The target is a gamma-2-syntrophin-like protein from Euteleostomi, with the sequence: MCSWQGEMLCFTVDFALGFTCFDSKTKNVLWRFKFSQLKGSSDDGKTRVKLLFQNLDTKQIETKELEFQDLTVVLHCIHSFIAAKVASVDPVFIDSQSIARKHTYSH

The starting design is a minibinder of 85 residues: SSSSNKRLLEEIEDILQAVRFVKEMYERILRRLKAALAAASGASSEEAEAIKAKIREIEEMIEEAERYEKALEKRAKELKAAINS

Computed backbone of the complex, before any changes:
């Protein structure tokens, strides 16, 4: 799970739950959509991302706008999370398909 | 087992959506970097080389995402065939 905390909002990315936005103080879920509901995205190249989710009941597109300090950091974290998840579903897969991992997070 | 294959397929398809999301974002970044390089025709060679280095970095991330996507699509196809046999 990847998470970002601001003063007002928290945002998480998790494969089981998808995308979740909740109030930082109350912890109430404001909205949640699964990855399968994501139909598109756009961004301003700096801090703002728009996510386009399809509501499963109404079939309408709901646009959610998020603001981050640095989109590149967010993207790098999600990419690293994907790499870890791929390894967990098929550990041999990583060794046989790719050796070109650069600038991954490490301790 | 068929139920184990169905759970794995669902997980792989979720990962695929995440991979595609990340790839699309990298592709937008790449387009912006290429536009910035074109607009920097009067910039110093150091500034141009910095943009080119960033382009190469983003291209490598896209290539990695495409390798994941291709392999996961292959695995998903195999699982679908096994479930439907």
């Amino acid at each position: 799970m990847c998470s970002w905390q601001g003063e007002m909002l928290c945002f998480t990315v998790d494969f089981a739950l998808g995308f979740t936005c909740f109030d930082s103080k109350t912890k109430n879920v404001l909205w949640r959509f699964k990855f399968s509901q994501l139909k598109g995205s756009s961004d301003d190249g700096k801090t703002r991302v728009k996510l386009l989710f399809q509501n499963l009941d109404t079939k309408q597109i709901e646009t959610k706008e998020l603001e981050f300090q640095d989109l590149t950091v967010v993207l790098h974290c999600i990419h690293s999370f994907i790499a870890a998840k791929v390894a967990s579903v098929d550990p041999v897969f990583i060794d046989s398909q790719s050796i070109a991992r650069k600038h991954t997070y490490s301790h | 087992s068929s139920s184990s294959n169905k759970r794995l397929l669902e997980e792989i398809e979720d990962i695929l959506q995440a991979v595609r999301f990340v790839k699309e974002m990298y592709e937008r970044i790449l387009r912006r970097l290429k536009a910035a390089l074109a607009a920097a025709s009067g910039a110093s060679s150091e500034e141009a080389e910095a943009i080119k280095a960033k382009i190469r970095e983003i291209e490598e991330m896209i290539e990695e995402a495409e390798r994941y996507e291709k392999a996961l699509e292959k695995r998903a196809k195999e699982l679908k065939a096994a479930i439907n046999s």

The site combines a largely hydrophobic helical surface, including target Leu75, His79, Ile82, Val86 and Val89, with a neighbouring stretch from target Phe35 to the polar strand residues Ser41, Ser42 and Asp43. The binder's first helix meets both parts, while its second lies against target His79, Ala83, Val86 and Phe93. Every structure and outcome described here is a computed view of the interface, not a laboratory measurement.

## Trial 1: positions 11, 60 and 67

If Glu11Phe + Glu60Arg + Arg67Met is tested, it should come out about level with the starting design. Binder Phe11 lies against target Lys85 and Val89, as the glutamate does, but cannot form its salt bridge to the lysine. Neither of the other new side chains makes a steady contact, and the starting design is retained.

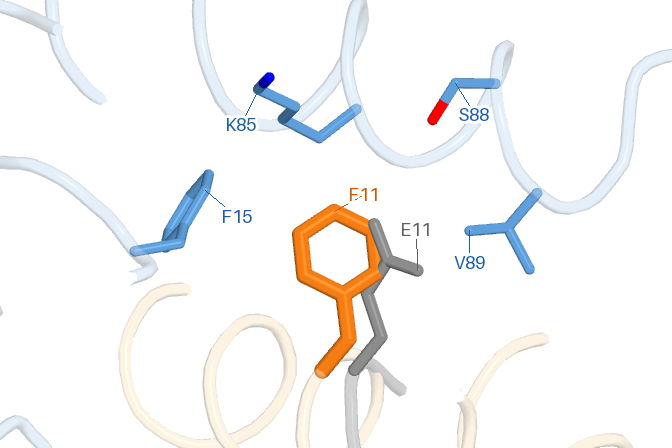
Glu11Phe is shown with target Phe15, Lys85 and Val89, the old side chain in gray, the new one in orange and target residues in blue. The close-ups each come from a single predicted structure, whose polar contacts are dashed; only those that persist from model to model count as bonds in the text.

## Trial 2: position 64

The Glu64Gln variant shows essentially unchanged predicted binding. Removing the charge from this second-helix residue exchanges a salt bridge with target Arg101 for packing against target His79. The bridge is probably either minor or compensated, and the replacement is not kept.

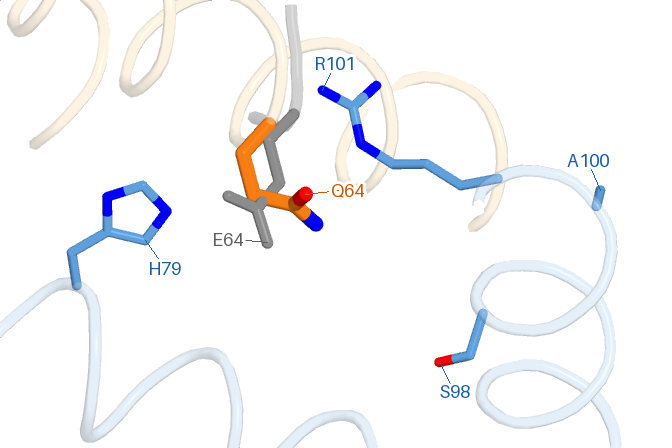
Glu64Gln is shown with target His79 and Arg101.

## Trial 3: position 25

One would expect the Met25Trp variant to bind far more tightly than the starting design. On the first helix, methionine rests only on target Leu75, whereas tryptophan also reaches target Val49, Leu71 and Asp43, and hydrogen bonds to the aspartate. The indole seems to suit this pocket because it combines a broad hydrophobic face with an NH donor for the polar rim. This variant becomes the best design so far.

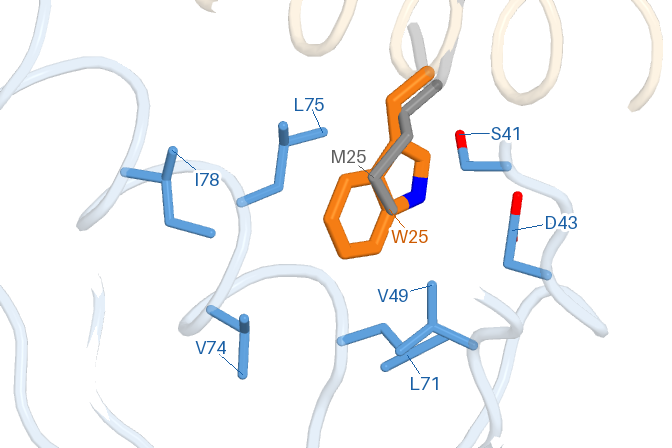
Met25Trp is shown with target Asp43, Val49, Leu71 and Leu75.

## Trial 4: positions 29 and 32

Binding after Ile29Leu + Arg32His is predicted to deteriorate, so both are set aside. Binder Leu29 reaches target Gly45 and Thr72, while binder His32 hydrogen bonds to target Asp43 without the arginine's salt bridge. The lost charge pairing may outweigh the added packing, although the two effects cannot be separated.

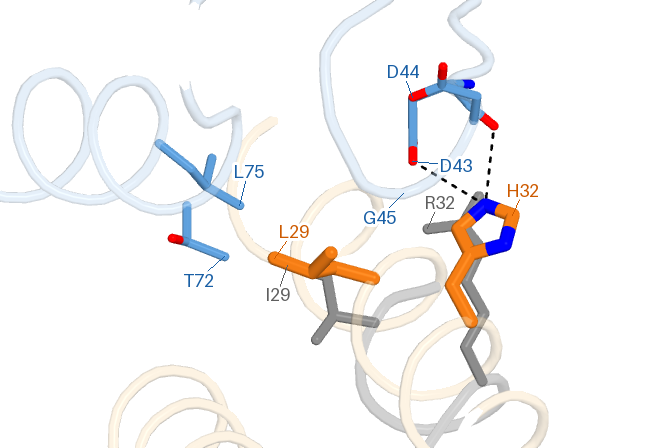
Ile29Leu + Arg32His is shown with target Asp43, Gly45 and Thr72.

## Trial 5: positions 12, 21 and 32

With Ile12Arg + Phe21Leu + Arg32Asn present, the binder's hold is expected to loosen. Binder Leu21 keeps target Leu38 but loses the ring's contacts with target Phe19, Ser41, Leu51 and Ile78. Binder Asn32 gives up the bonds to target Asp43. Either loss could outweigh the hydrogen bond that binder Arg12 adds to the backbone of target Val89. None of these replacements is kept.

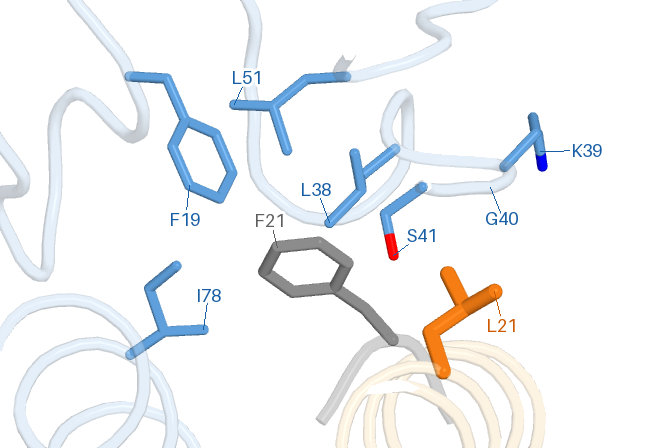
Phe21Leu is shown with target Phe19, Leu38, Leu51 and Ile78.

## Trial 6: position 11

If Glu11Tyr is tested alone, it should fall behind the best design so far, which therefore stands. Tyrosine rests against target Phe15 and Val89 and trades the salt bridge to target Lys85 for a hydrogen bond, while binder Phe21 loses target Phe19. Since trial 1 removes the same bridge with no net penalty, any cost probably depends on the surrounding residues.

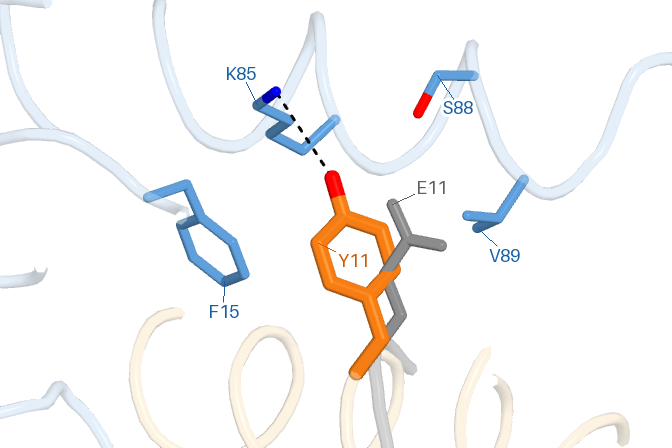
Glu11Tyr is shown with target Phe15, Lys85 and Val89.

## Trial 7: positions 17 and 18

The Gln17Trp + Ala18Trp variant shows poorer computed binding and is discarded. Binder Trp17 meets target Lys39, and binder Trp18 extends to target Phe19, Leu38 and Ile78. Binder Phe21, however, loses target Phe19 and Leu51, which suggests that a large ring at position 18 competes for space already well used.

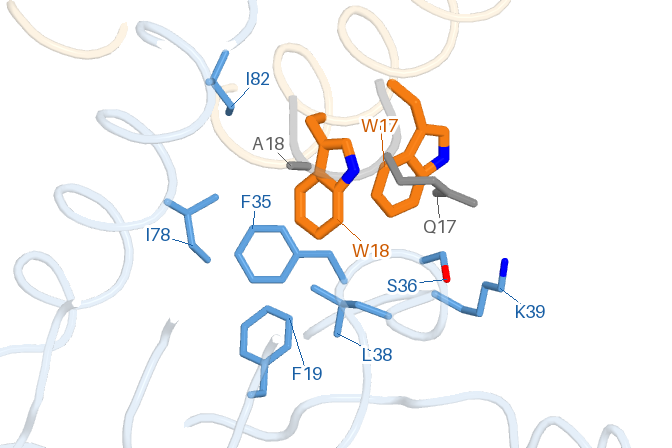
Gln17Trp + Ala18Trp is shown with target Phe19, Phe35, Leu38 and Lys39.

## Trial 8: positions 17, 32 and 71

One would expect Gln17Leu + Arg32His + Ala71Phe to bind about as tightly as the best design so far, which is retained. Binder Leu17 lies against target Phe35 and Ser36, and binder Phe71 adds target Val86 and Asp90. Binder His32 again hydrogen bonds to target Asp43 without a salt bridge. The extra packing may offset that loss.

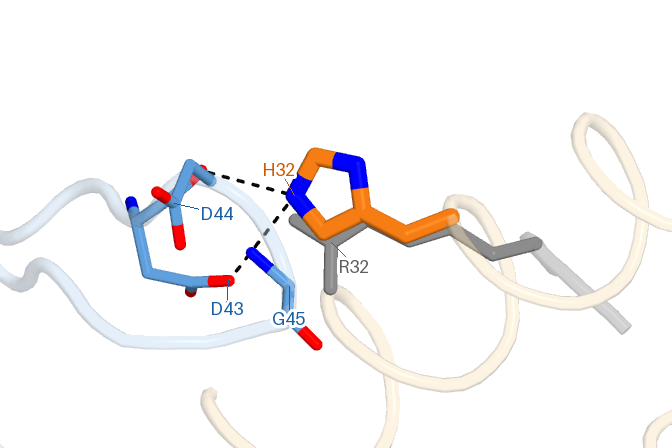
Arg32His is shown with target Asp43, Asp44 and Gly45.

## Trial 9: positions 18 and 68

Binding after Ala18Gly + Tyr68Phe is predicted to improve, and both are carried forward with Met25Trp. Binder Gly18 only grazes target Phe35 and Ile82, but binder Asp14 gains hydrogen bonds to the backbone of target Phe35 and Ser36. On the second helix, binder Phe68 keeps target Ala83 and Val86 and adds Phe93. Removing a methyl may let the first helix settle differently, and removing a hydroxyl may suit the nonpolar patch, but neither effect is isolated.

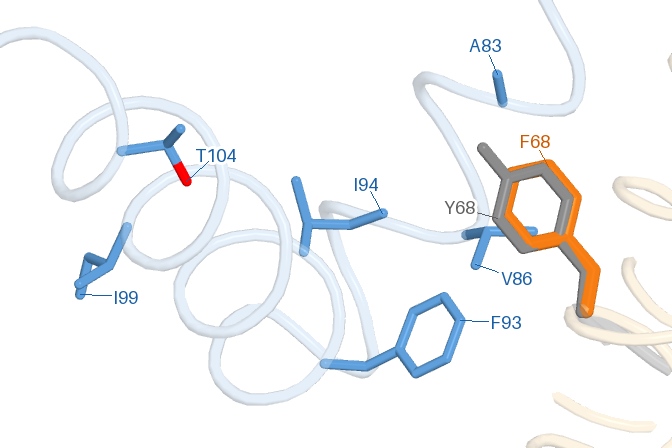
Tyr68Phe is shown with target Ala83, Val86 and Phe93.

## Trial 10: positions 22, 25 and 28

With Val22Tyr + Trp25Phe + Arg28Tyr present, the modelled hold loosens greatly, and the set is rejected. The binder cannot be placed reliably, so only the old contacts offer clues. Tyrosine may be too bulky where binder Val22 meets target Leu75, Ile78 and His79, and the other replacements remove a hydrogen bond donor and a positive charge facing target Asp43.

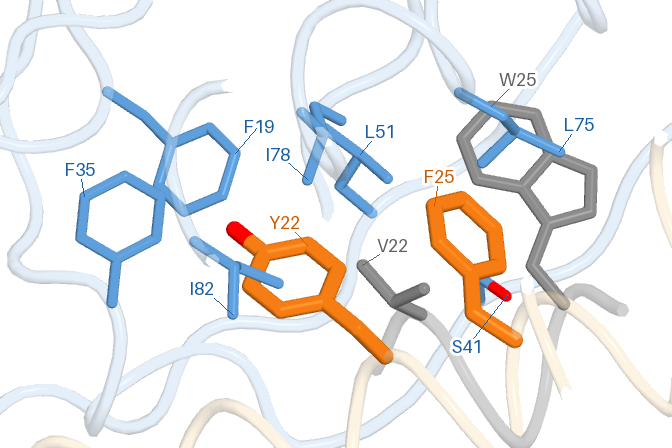
Val22Tyr + Trp25Phe is shown with target Leu75, Ile78 and Ile82.

## Trial 11: positions 21 and 67

If Phe21Leu + Arg67Glu is tested, it should come out far behind the best design so far. Binder Leu21 again fails to reach target Phe19, Leu51 and Ile78. The binder also shifts, and its Asp14 loses the bonds to the target backbone. Position 67 has little contact before or after, so the missing ring is the likelier cause, though the charge reversal may contribute. Neither replacement is kept.

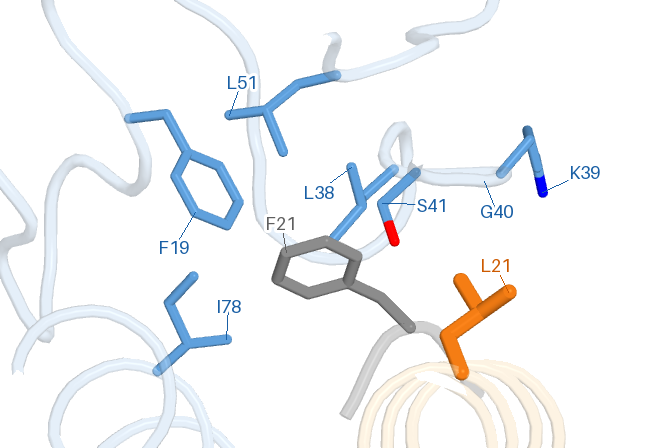
Phe21Leu is shown with target Phe19, Leu38, Lys39 and Leu51.

## Trial 12: positions 25 and 26

The Trp25Phe + Tyr26Leu variant shows much poorer predicted binding and is dropped. Its placement is too uncertain for new contacts to be read. Neither new side chain can reproduce the hydrogen bonds from binder Trp25 to target Asp43 and from binder Tyr26 to target His79, and both are smaller, so hydrophobic character alone appears insufficient.

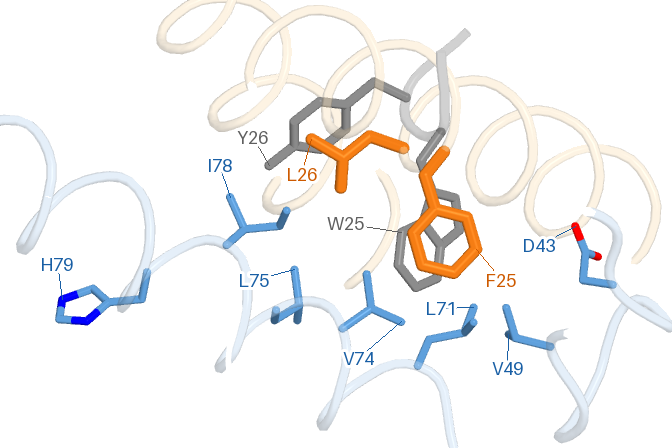
Trp25Phe + Tyr26Leu is shown with target Asp43, Leu75 and His79.

## Trial 13: positions 25 and 68

One would expect Trp25Tyr + Phe68Tyr to bind far more weakly than the best design so far, which stands. Binder Tyr25 still hydrogen bonds to target Asp43 but no longer reaches target Leu71 or Val74. Binder Tyr68, a reversion, keeps the phenylalanine's partners and adds target His79. Although its hydroxyl may share responsibility, the result suggests that position 25 needs the indole's reach as well as a donor.

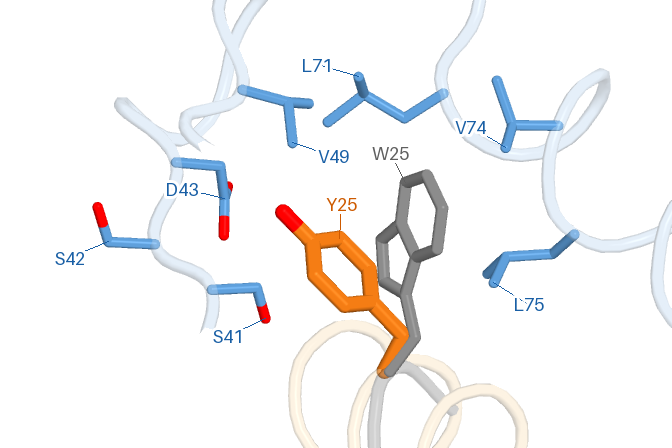
Trp25Tyr is shown with target Asp43, Val49, Leu71 and Val74.

## Trial 14: positions 25, 26 and 32

Binding after Trp25Leu + Tyr26Ala + Arg32Lys is computed to deteriorate sharply, and none is retained. Binder Leu25 loses target Val49, Leu71 and Val74 along with the hydrogen bond to Asp43, and binder Ala26 loses target His76 and His79. Binder Lys32 preserves the salt bridge to target Asp43, which points to the two lost rings as the probable cause.

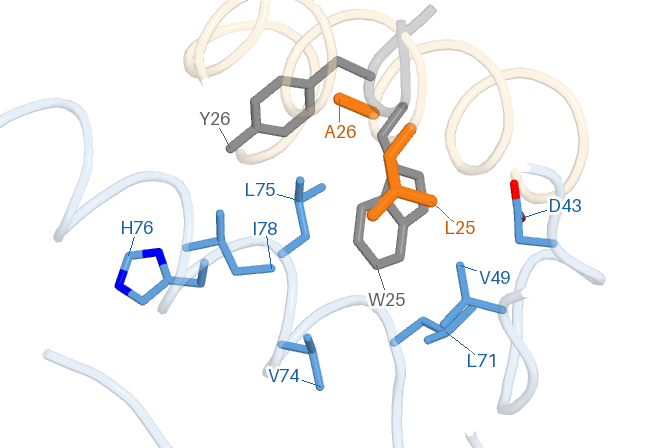
Trp25Leu + Tyr26Ala is shown with target Asp43, Val49, Leu75 and His76.

## Trial 15: positions 11, 14 and 67

With Glu11Tyr + Asp14Glu + Arg67Met present, the binder's hold is expected to tighten, and all three are carried forward. Binder Tyr11 adds target Phe15, binder Glu14 keeps the hydrogen bonds to target Phe35 and Ser36 while reaching Lys34, and binder Met67 settles against target Phe93. In contrast to trial 6, binder Glu11 here has no salt bridge to lose. This may make tyrosine acceptable, or the other replacements may supply the gain.

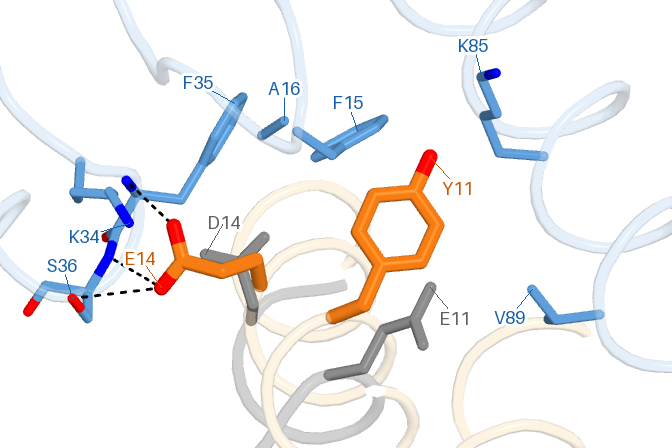
Glu11Tyr + Asp14Glu is shown with target Phe15, Lys34, Phe35, Ser36 and Val89.

## Trial 16: positions 28 and 67

If Arg28His + Met67Gly is tested, it should fall far behind the best design so far, so neither is adopted. No reliable arrangement of the complex emerges. Histidine, shorter and mostly neutral, is unlikely to match the bonds from binder Arg28 to target Ser41 and Asp43. Glycine removes the side chain touching target Phe93 and may destabilize the second helix.

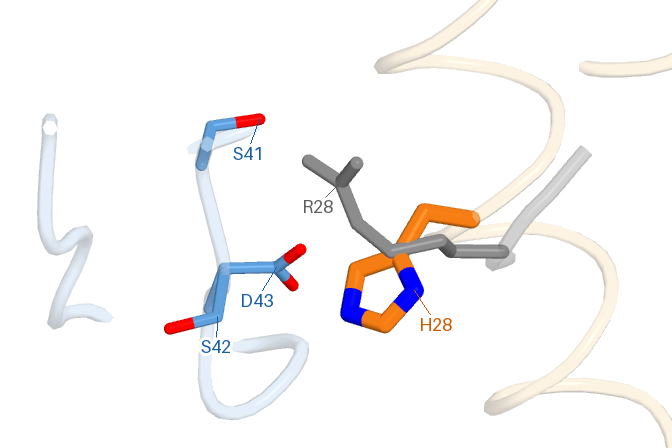
Arg28His is shown with target Ser41, Ser42 and Asp43.

## The resulting interface

The best design overall comes from trial 15 and carries Glu11Tyr + Asp14Glu + Ala18Gly + Met25Trp + Arg67Met + Tyr68Phe. Its interface is modelled with confidence, and it is predicted to bind far better than the start. Its sequence is: SSSSNKRLLEYIEEILQGVRFVKEWYERILRRLKAALAAASGASSEEAEAIKAKIREIEEMIEEAEMFEKALEKRAKELKAAINS

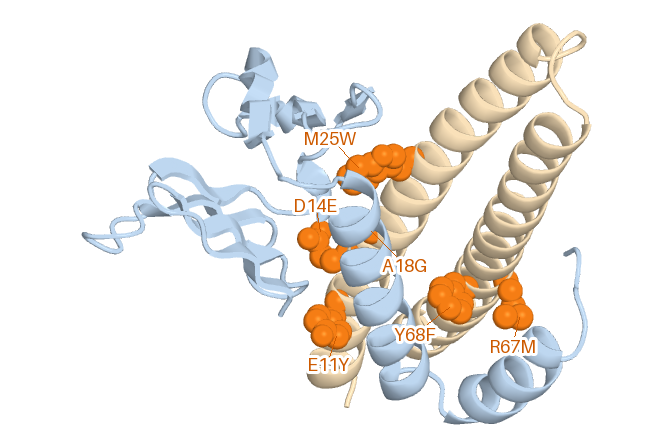
The final complex is shown with the target in pale blue, the binder in pale orange and side chains that differ from the start as orange spheres.

The predictions favor an interface centred on aromatic residues of the binder's first helix. The clearest preference is tryptophan at position 25, which spans target Leu71 and Leu75 while bonding to Asp43. Combined replacements also support phenylalanine at 21 against target Phe19 and Leu51, compact valine at 22, and tyrosine at 26 beside target His79. Long, positively charged side chains at 28 and 32 complement target Asp43.

Around this centre, the predictions favor an acidic residue at binder position 14 beside target Phe35 and Ser36, a very small residue at 18, and nonpolar side chains at 67 and 68 against target Phe93, although none is tested alone. Tyrosine at 11 appears acceptable only in some contexts. The changes to avoid are smaller side chains at 21, 25 and 26, bulky rings at 18 and 22, and uncompensated loss of positive charge beside target Asp43.